Client: The target is hemerythrin from Acidobacteriota, possibly a single domain of it: MALITWDARLETGHPTIDEQHKALIDAYNALHYAMKQGKGKDELHKVLSFLADYTVSHFRMEEDLMAAHAYAGAQRHKELHADLVAKVTDLVHKLNSGQAMLTLQVMDFLEGWLVEHIQGEDYRLAQALRA

The starting antibody Fv is: VH: EVQLQQSGPELVKPGASVKVSCKASGYVFTTGNIYWVKQNHGESLEWIAYIKAFHDEIFYNQKFQGKATVTLDKSSSTAFMHLNSLTSEDSAVYYCARASYRSNFWGQGTLVTVSA VL: QAVVTQESALTTSPGETVTLTCRSSTGAVLEDYIRNWVQEKPDHLFSGLIGVFDSRFPGVPARFSGSLTGDKAVLTITGAQTEDEAIYFCALTLETTAVFGGGTKLTVL

Predicted complex (target, then binder):
Amino acid sequence: MALITWDARLETGHPTIDEQHKALIDAYNALHYAMKQGKGKDELHKVLSFLADYTVSHFRMEEDLMAAHAYAGAQRHKELHADLVAKVTDLVHKLNSGQAMLTLQVMDFLEGWLVEHIQGEDYRLAQALRA
Amino acid sequence: EVQLQQSGPELVKPGASVKVSCKASGYVFTTGNIYWVKQNHGESLEWIAYIKAFHDEIFYNQKFQGKATVTLDKSSSTAFMHLNSLTSEDSAVYYCARASYRSNFWGQGTLVTVSA
Amino acid sequence: QAVVTQESALTTSPGETVTLTCRSSTGAVLEDYIRNWVQEKPDHLFSGLIGVFDSRFPGVPARFSGSLTGDKAVLTITGAQTEDEAIYFCALTLETTAVFGGGTKLTVL
């Protein structure tokens, strides 16, 4: 499983959104690396919690931009944000309580979500913000 | 909407090769995984391979190593599966499917018949 | 190498709740398995029902739910309808290895 390398395919053209997306990808890559190195549950929990917290902050920034712009797609975009936050929060809780393990399948989900959301919803948001 | 359009049926002799195509539309082609599945005699399903399109990573079921080769053409949003050295055991319907966290769409299937 | 086992056939009636199971020969199905459920309707019409985290795909009716119960994956159809007559496949994925079950033919009479 390869790490996500930042490149032009991930650029939305909005400098703040792109900067925060780079940070999200760095956090995802740190989690992926820690898992591949066989780090213990406490270290994985710490890195996943950082990713979760940064994700919430990033989504709040995007939602503020959507509100300031009166973005027509805001409701659907916010629903996708809420759905991911709920899933990641539940995973963090389950990992901390020993009810779940961080697996390659979970990492594939997170990667796919990030890439599809950035290239789809966040790209459309960035284009709308330029108008 | 996501659509996967597969190439038409193939009737071939033992020892031949076939190439099945899967044309994708309705999504950014690099955001999902493409899976190839064999349906034996209208019943059981077997995974052949999957492709992580963002990374160009390909994973094969060991059973199909050397039998199947999967590729992508990103410029045409088309996935391909090449089957070589065909025998009657390869007669089946072959499907492509796209999966992501929010979709699982299948092509219509491609019938491959290997007959002497 | 793993064998994934499903009931070969089940019969239910409209309005009934029916449960399909999916087991692995290599041991208990744990949270770290990806558990997919796929429906095949007549004329080879395949559609995904349940994916990662037991989530329904968009457009799948709410009567379908996936879960992990004891040592097996479970698909529950709450209030079966006549259009639910189909073959249901589970697929279990651990790491990079994916295996389909043999499919369950559901008859709704």
């Amino acid at each position: 499983m390869a790490l996500i390398t930042w490149d032009a395919r991930l650029e939305t053209g909005h400098p703040t959104i792109d900067e925060q997306h780079k940070a999200l990808i760095d956090a995802y890559n740190a989690l992926h690396y820690a898992m591949k190195q066989g780090k213990g549950k406490d270290e994985l929990h710490k890195v996943l919690s950082f990713l979760a917290d940064y994700t919430v902050s990033h989504f709040r920034m995007e939602e503020d931009l959507m509100a300031a712009h009166a973005y027509a797609g805001a409701q659907r975009h916010k629903e996708l944000h809420a759905d991911l936050v709920a899933k990641v929060t539940d995973l963090v809780h389950k990992l901390n309580s020993g009810q779940a393990m961080l697996t390659l399948q979970v990492m594939d989900f997170l990667e796919g979500w990030l890439v599809e959301h950035i290239q789809g919803e966040d790209y459309r948001l960035a284009q709308a913000l330029r108008a | 909407e996501v659509q996967l359009q597969q190439s038409g049926p193939e009737l071939v002799k033992p020892g031949a090769s076939v190439k099945v195509s899967c044309k994708a539309s309705g999504y950014v082609f690099t955001t999902g995984n493409i899976y190839w599945v064999k349906q034996n005699h209208g019943e059981s399903l077997e995974w052949i391979a999957y492709i992580k399109a963002f990374h160009d990573e390909i994973f094969y079921n060991q059973k199909f190593q050397g039998k199947a080769t999967v590729t992508l053409d990103k410029s045409s949003s088309t996935a391909f599966m090449h089957l070589n050295s065909l025998t009657s055991e390869d007669s089946a319907v072959y499907y492509c499917a796209r999966a992501s966290y929010r979709s699982n769409f299948w092509g219509q299937g491609t019938l491959v018949t290997v007959s002497a | 190498q793993a064998v994934v086992t499903q009931e070969s056939a089940l019969t239910t009636s409209p309005g009934e709740t029916v449960t399909l199971t999916c087991r692995s020969s290599t041991g208990a199905v744990l949270e770290d398995y990806i558990r997919n459920w796929v429906q095949e309707k007549p004329d080879h019409l395949f559609s995904g029902l349940i994916g990662v985290f037991d989530s329904r795909f968009p457009g799948v009716p709410a009567r379908f739910s996936g879960s992990l119960t004891g040592d097996k994956a479970v698909l529950t159809i709450t209030g079966a309808q006549t259009e639910d007559e189909a073959i249901y496949f589970c697929a279990l994925t651990l790491e990079t290895t994916a295996v389909f079950g043999g499919g369950t033919k559901l008859t709704v009479l």

Consultant: All structures and binding changes here are computed predictions, unconfirmed by measurement.

Client: Numbering each chain sequentially, what about tryptophan in place of heavy-chain (HC) Phe54 and phenylalanine in place of HC Tyr101?

Consultant: The variant ranks far worse than the start. Phe54, in CDR-H2, lies against target Ile4, Arg9, Leu10 and Val115, while Tyr101, in CDR-H3, meets target Phe109, Trp113 and Glu116. No reliable pose emerges afterward, and neither replacement can be blamed alone.

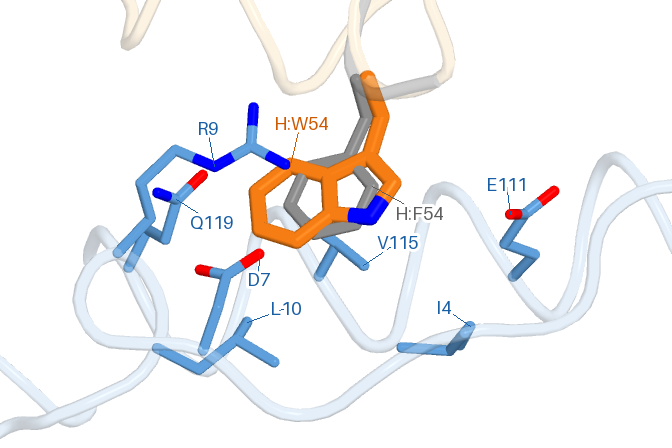
Tryptophan (orange) in place of HC Phe54 (gray), with target Arg9, Leu10 and Val115 in blue. The close-ups each come from a single predicted structure, whose polar contacts are dashed; the text counts only contacts that most of the models share.

Client: And tyrosine in place of both HC Val28, in CDR-H1, and HC Phe54?

Consultant: The predicted effect is strongly negative. Val28 only grazes target Gln119, so disturbing the well-packed Phe54 seems the likelier cause, but the new pose is too uncertain to tell.

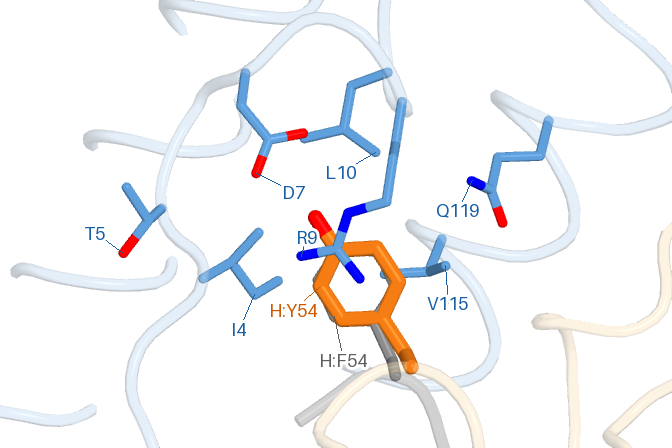
Tyrosine in place of HC Phe54, near target Ile4, Arg9 and Leu10.

Client: On the light chain (LC), what about leucine in place of Ile34, in CDR-L1, and tyrosine in place of Phe53, in CDR-L2?

Consultant: Predicted affinity decreases, so the starting design stays. Leucine keeps the contact with target Gln105. Tyrosine retains target Lys87 and Phe109 but loses Val106, perhaps because its hydroxyl suits that largely nonpolar patch poorly.

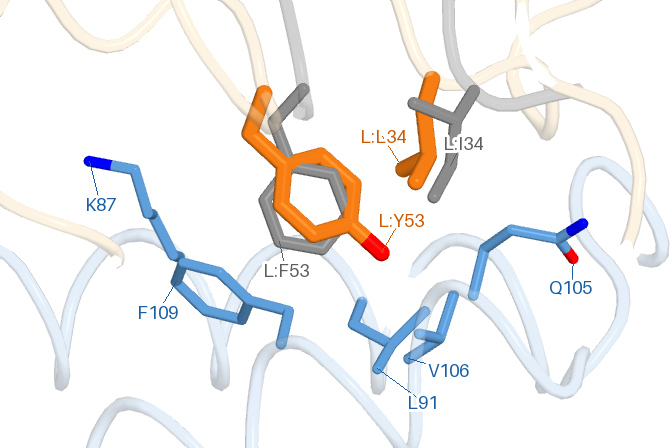
Leucine and tyrosine in place of LC Ile34 and Phe53, near target Gln105, Val106 and Phe109.

Client: Valine in place of LC Arg35, in CDR-L1, with tryptophan in place of LC Phe53?

Consultant: This ranks better and becomes the best design so far. Tryptophan keeps the old ring's partners and also reaches target Leu91. Valine brushes target Gln105, whereas arginine has no stable contact. A broader ring plausibly covers the patch better, though either replacement may contribute. The gain comes despite HC Lys52 losing its salt bridge to target Glu111.

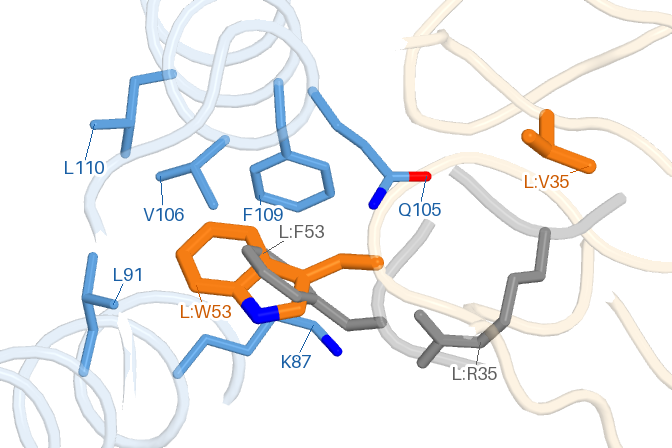
Valine and tryptophan in place of LC Arg35 and Phe53, near target Leu91, Gln105 and Phe109.

Client: From there, proline in place of LC Tyr33, in CDR-L1?

Consultant: That is expected to reduce affinity. Tyrosine's faint touch on target Gln105 disappears. So small a loss explains little; proline may also constrain the loop unfavorably.

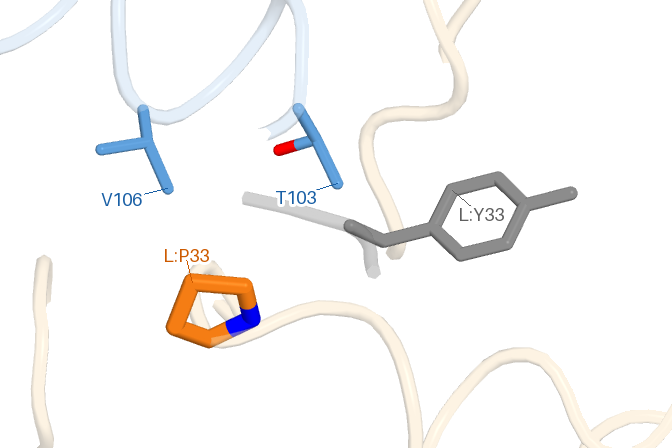
Proline in place of LC Tyr33, old binder overlaid on the new pose, near target Thr103 and Val106.

Client: Lysine in place of LC Val35, with phenylalanine in place of LC Trp53?

Consultant: This is expected to be a much weaker binder. The smaller ring loses target Leu91 and Val106, and lysine adds a charge with no steady target partner. That fits a preference for broad nonpolar packing, without separating the two positions.

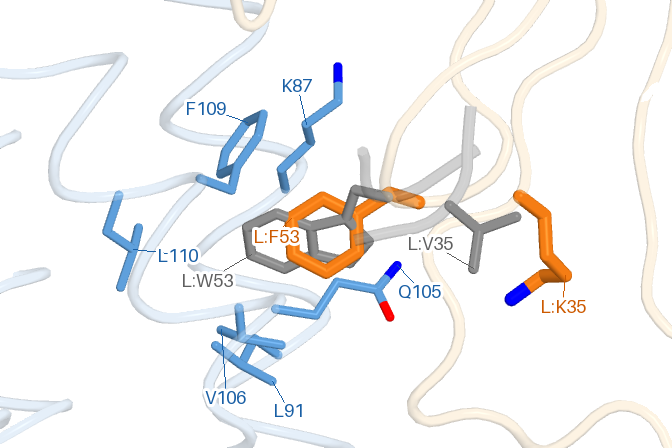
Lysine and phenylalanine in place of LC Val35 and Trp53, near target Leu91, Val106 and Phe109.

Client: What does asparagine do in place of HC Ser100, in CDR-H3?

Consultant: Predicted affinity decreases sharply. Both residues hydrogen-bond to target Glu116, and new contacts appear elsewhere, so the contacts leave this unexplained.

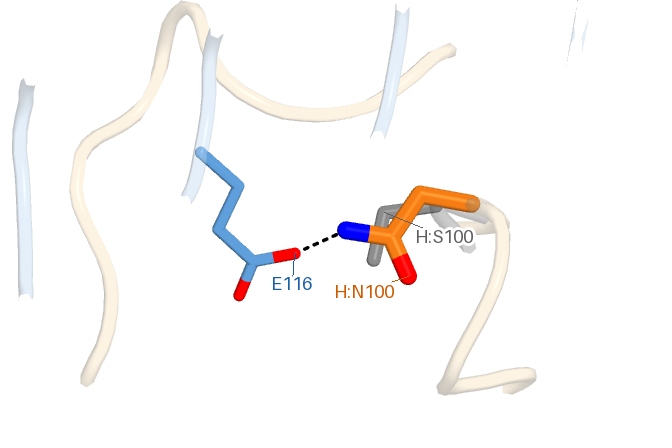
Asparagine in place of HC Ser100, beside target Glu116.

Client: Phenylalanine in place of LC Ser55, in CDR-L2?

Consultant: The predicted effect is about neutral, so serine stays. Serine skims target Lys87, whereas the ring rests on target Phe109, but the added packing brings no clear benefit.

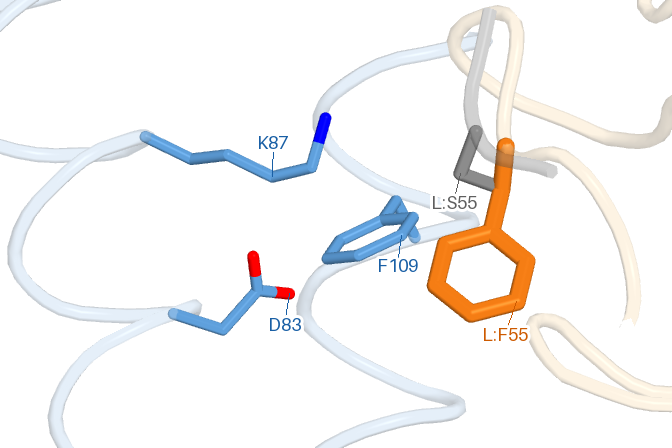
Phenylalanine in place of LC Ser55, near target Asp83, Lys87 and Phe109.

Client: Glutamine in place of HC Ala53, in CDR-H2, with phenylalanine in place of LC Glu31, in CDR-L1?

Consultant: The pair is expected to enhance affinity, and both carry forward. Glutamate hardly reaches target Thr103 and Gln105, while phenylalanine settles against target Met101, a good nonpolar partner for a ring. Glutamine, like alanine, only grazes target Arg9, but nearby HC Asp56 gains a salt bridge to it. HC Thr30 also gains a hydrogen bond to target Gln119, and LC Val52 meets target Asp108. The credit belongs to the pair.

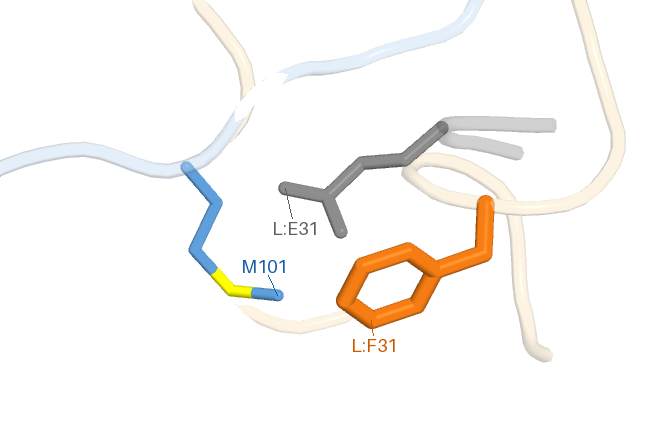
Phenylalanine in place of LC Glu31, old binder overlaid on the new pose, beside target Met101.

Client: Alanine in place of LC Val52, in CDR-L2?

Consultant: It ranks worse. Alanine keeps target Phe109 but loses Asp108, and the pose shifts. New salt bridges form, yet LC Phe31 leaves target Met101 and HC Asp56 loses target Arg9. Valine's bulk may help seat the binder.

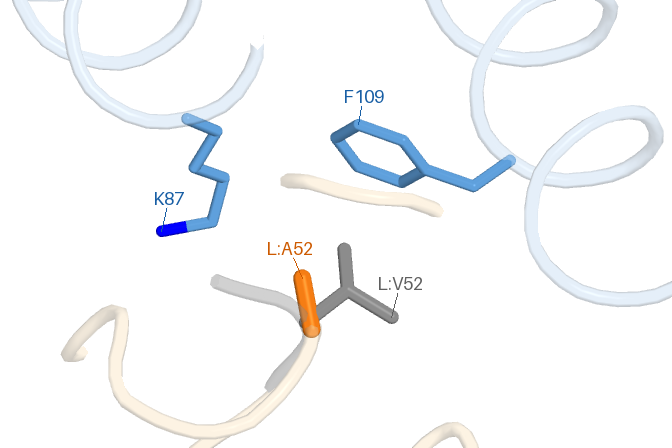
Alanine in place of LC Val52, old binder overlaid on the new pose, near target Lys87 and Phe109.

Client: How about glutamine in place of HC Phe54?

Consultant: The predicted effect is strongly negative. Packing against target Arg9, Leu10 and Val115 and a backbone hydrogen bond to Arg9 give way to glancing contacts. A flexible polar side chain appears to be a poor substitute for the ring.

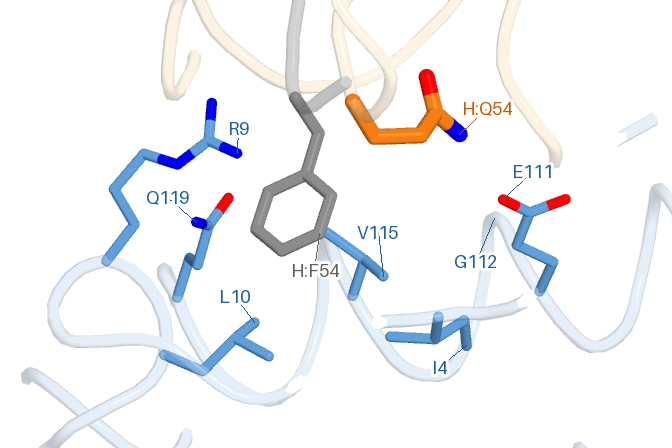
Glutamine in place of HC Phe54, near target Arg9, Leu10 and Val115.

Client: Tyrosine in place of HC Phe54, with leucine in place of LC Tyr33?

Consultant: The variant ranks far worse. Tyrosine preserves phenylalanine's contacts, while leucine loses the light touch on target Gln105. Elsewhere, HC Asp56 parts from target Arg9, and LC Val52 from target Asp108. Burying a hydroxyl could be costly, but either replacement may be responsible.

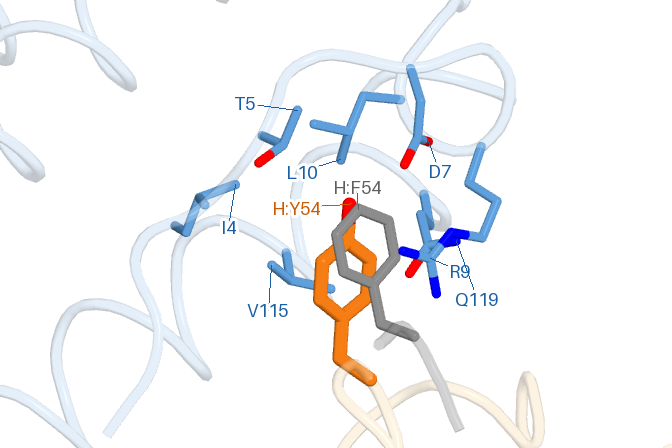
Tyrosine in place of HC Phe54, near target Arg9, Leu10 and Val115.

Client: Leucine in place of LC Val35, with valine in place of LC Trp53?

Consultant: A much weaker binder is expected. Neither new residue holds a target contact, so tryptophan's packing on target Lys87, Leu91, Val106 and Phe109 vanishes, and the pose moves. Valine is probably too short to span that patch, though leucine may share the blame.

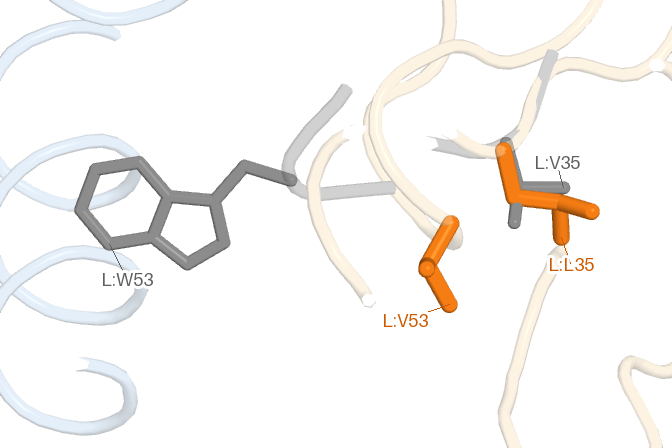
Leucine and valine in place of LC Val35 and Trp53, old binder overlaid on the new pose.

Client: And phenylalanine in place of LC Ser55, on the best design so far?

Consultant: Predicted affinity increases, and the replacement is kept. Serine's marginal contact with target Phe109 becomes packing between aromatic residues, and a backbone hydrogen bond to target Gln105 passes from LC Trp53 to LC Tyr33. Since this replacement is neutral without HC Gln53 and LC Phe31, its value seems to depend on that background.

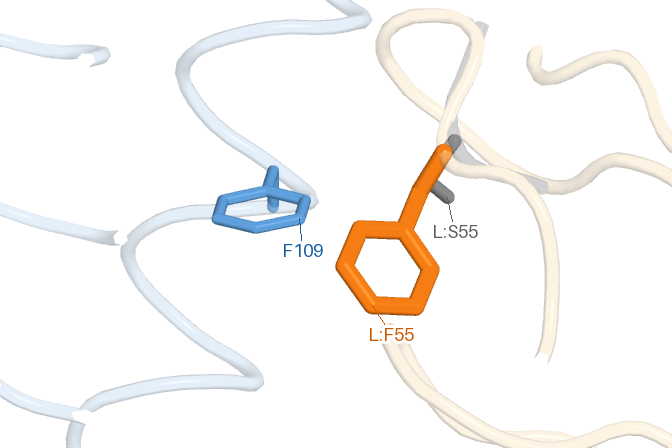
Phenylalanine in place of LC Ser55, beside target Phe109.

Client: Which design is best overall?

Consultant: The one carrying HC Gln53 and LC Phe31, Val35, Trp53 and Phe55. It ranks far better than the start, with a confidently predicted interface: VH: EVQLQQSGPELVKPGASVKVSCKASGYVFTTGNIYWVKQNHGESLEWIAYIKQFHDEIFYNQKFQGKATVTLDKSSSTAFMHLNSLTSEDSAVYYCARASYRSNFWGQGTLVTVSA VL: QAVVTQESALTTSPGETVTLTCRSSTGAVLFDYIVNWVQEKPDHLFSGLIGVWDFRFPGVPARFSGSLTGDKAVLTITGAQTEDEAIYFCALTLETTAVFGGGTKLTVL

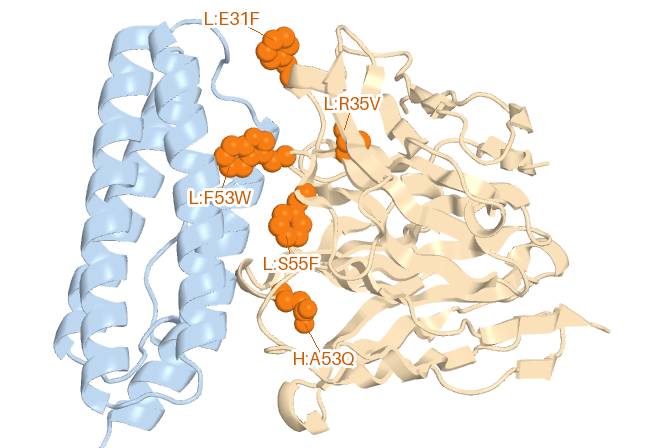
The final complex, with the target pale blue, the binder pale orange and changed side chains as orange spheres.

Client: What does this target want from a binder?

Consultant: The predictions favor broad nonpolar packing around target Phe109: tryptophan at LC 53, valine at LC 52 and, in the final background, phenylalanine at LC 55, alongside HC Tyr101. LC Phe31 against target Met101, LC Val35 and HC Gln53 are favored too, though, like Trp53, only tested in pairs.

They also favor keeping HC Phe54 against target Arg9, Leu10 and Val115. Target Glu116 is met by polar side chains: small HC Ser100 for a hydrogen bond, and HC Arg98 and Arg102 for salt bridges.

They disfavor shrinking LC 52 or 53, proline at LC 33, asparagine at HC 100 and glutamine at HC 54, where variants with larger rings also fare poorly. Extra salt bridges do not appear to make up for lost packing.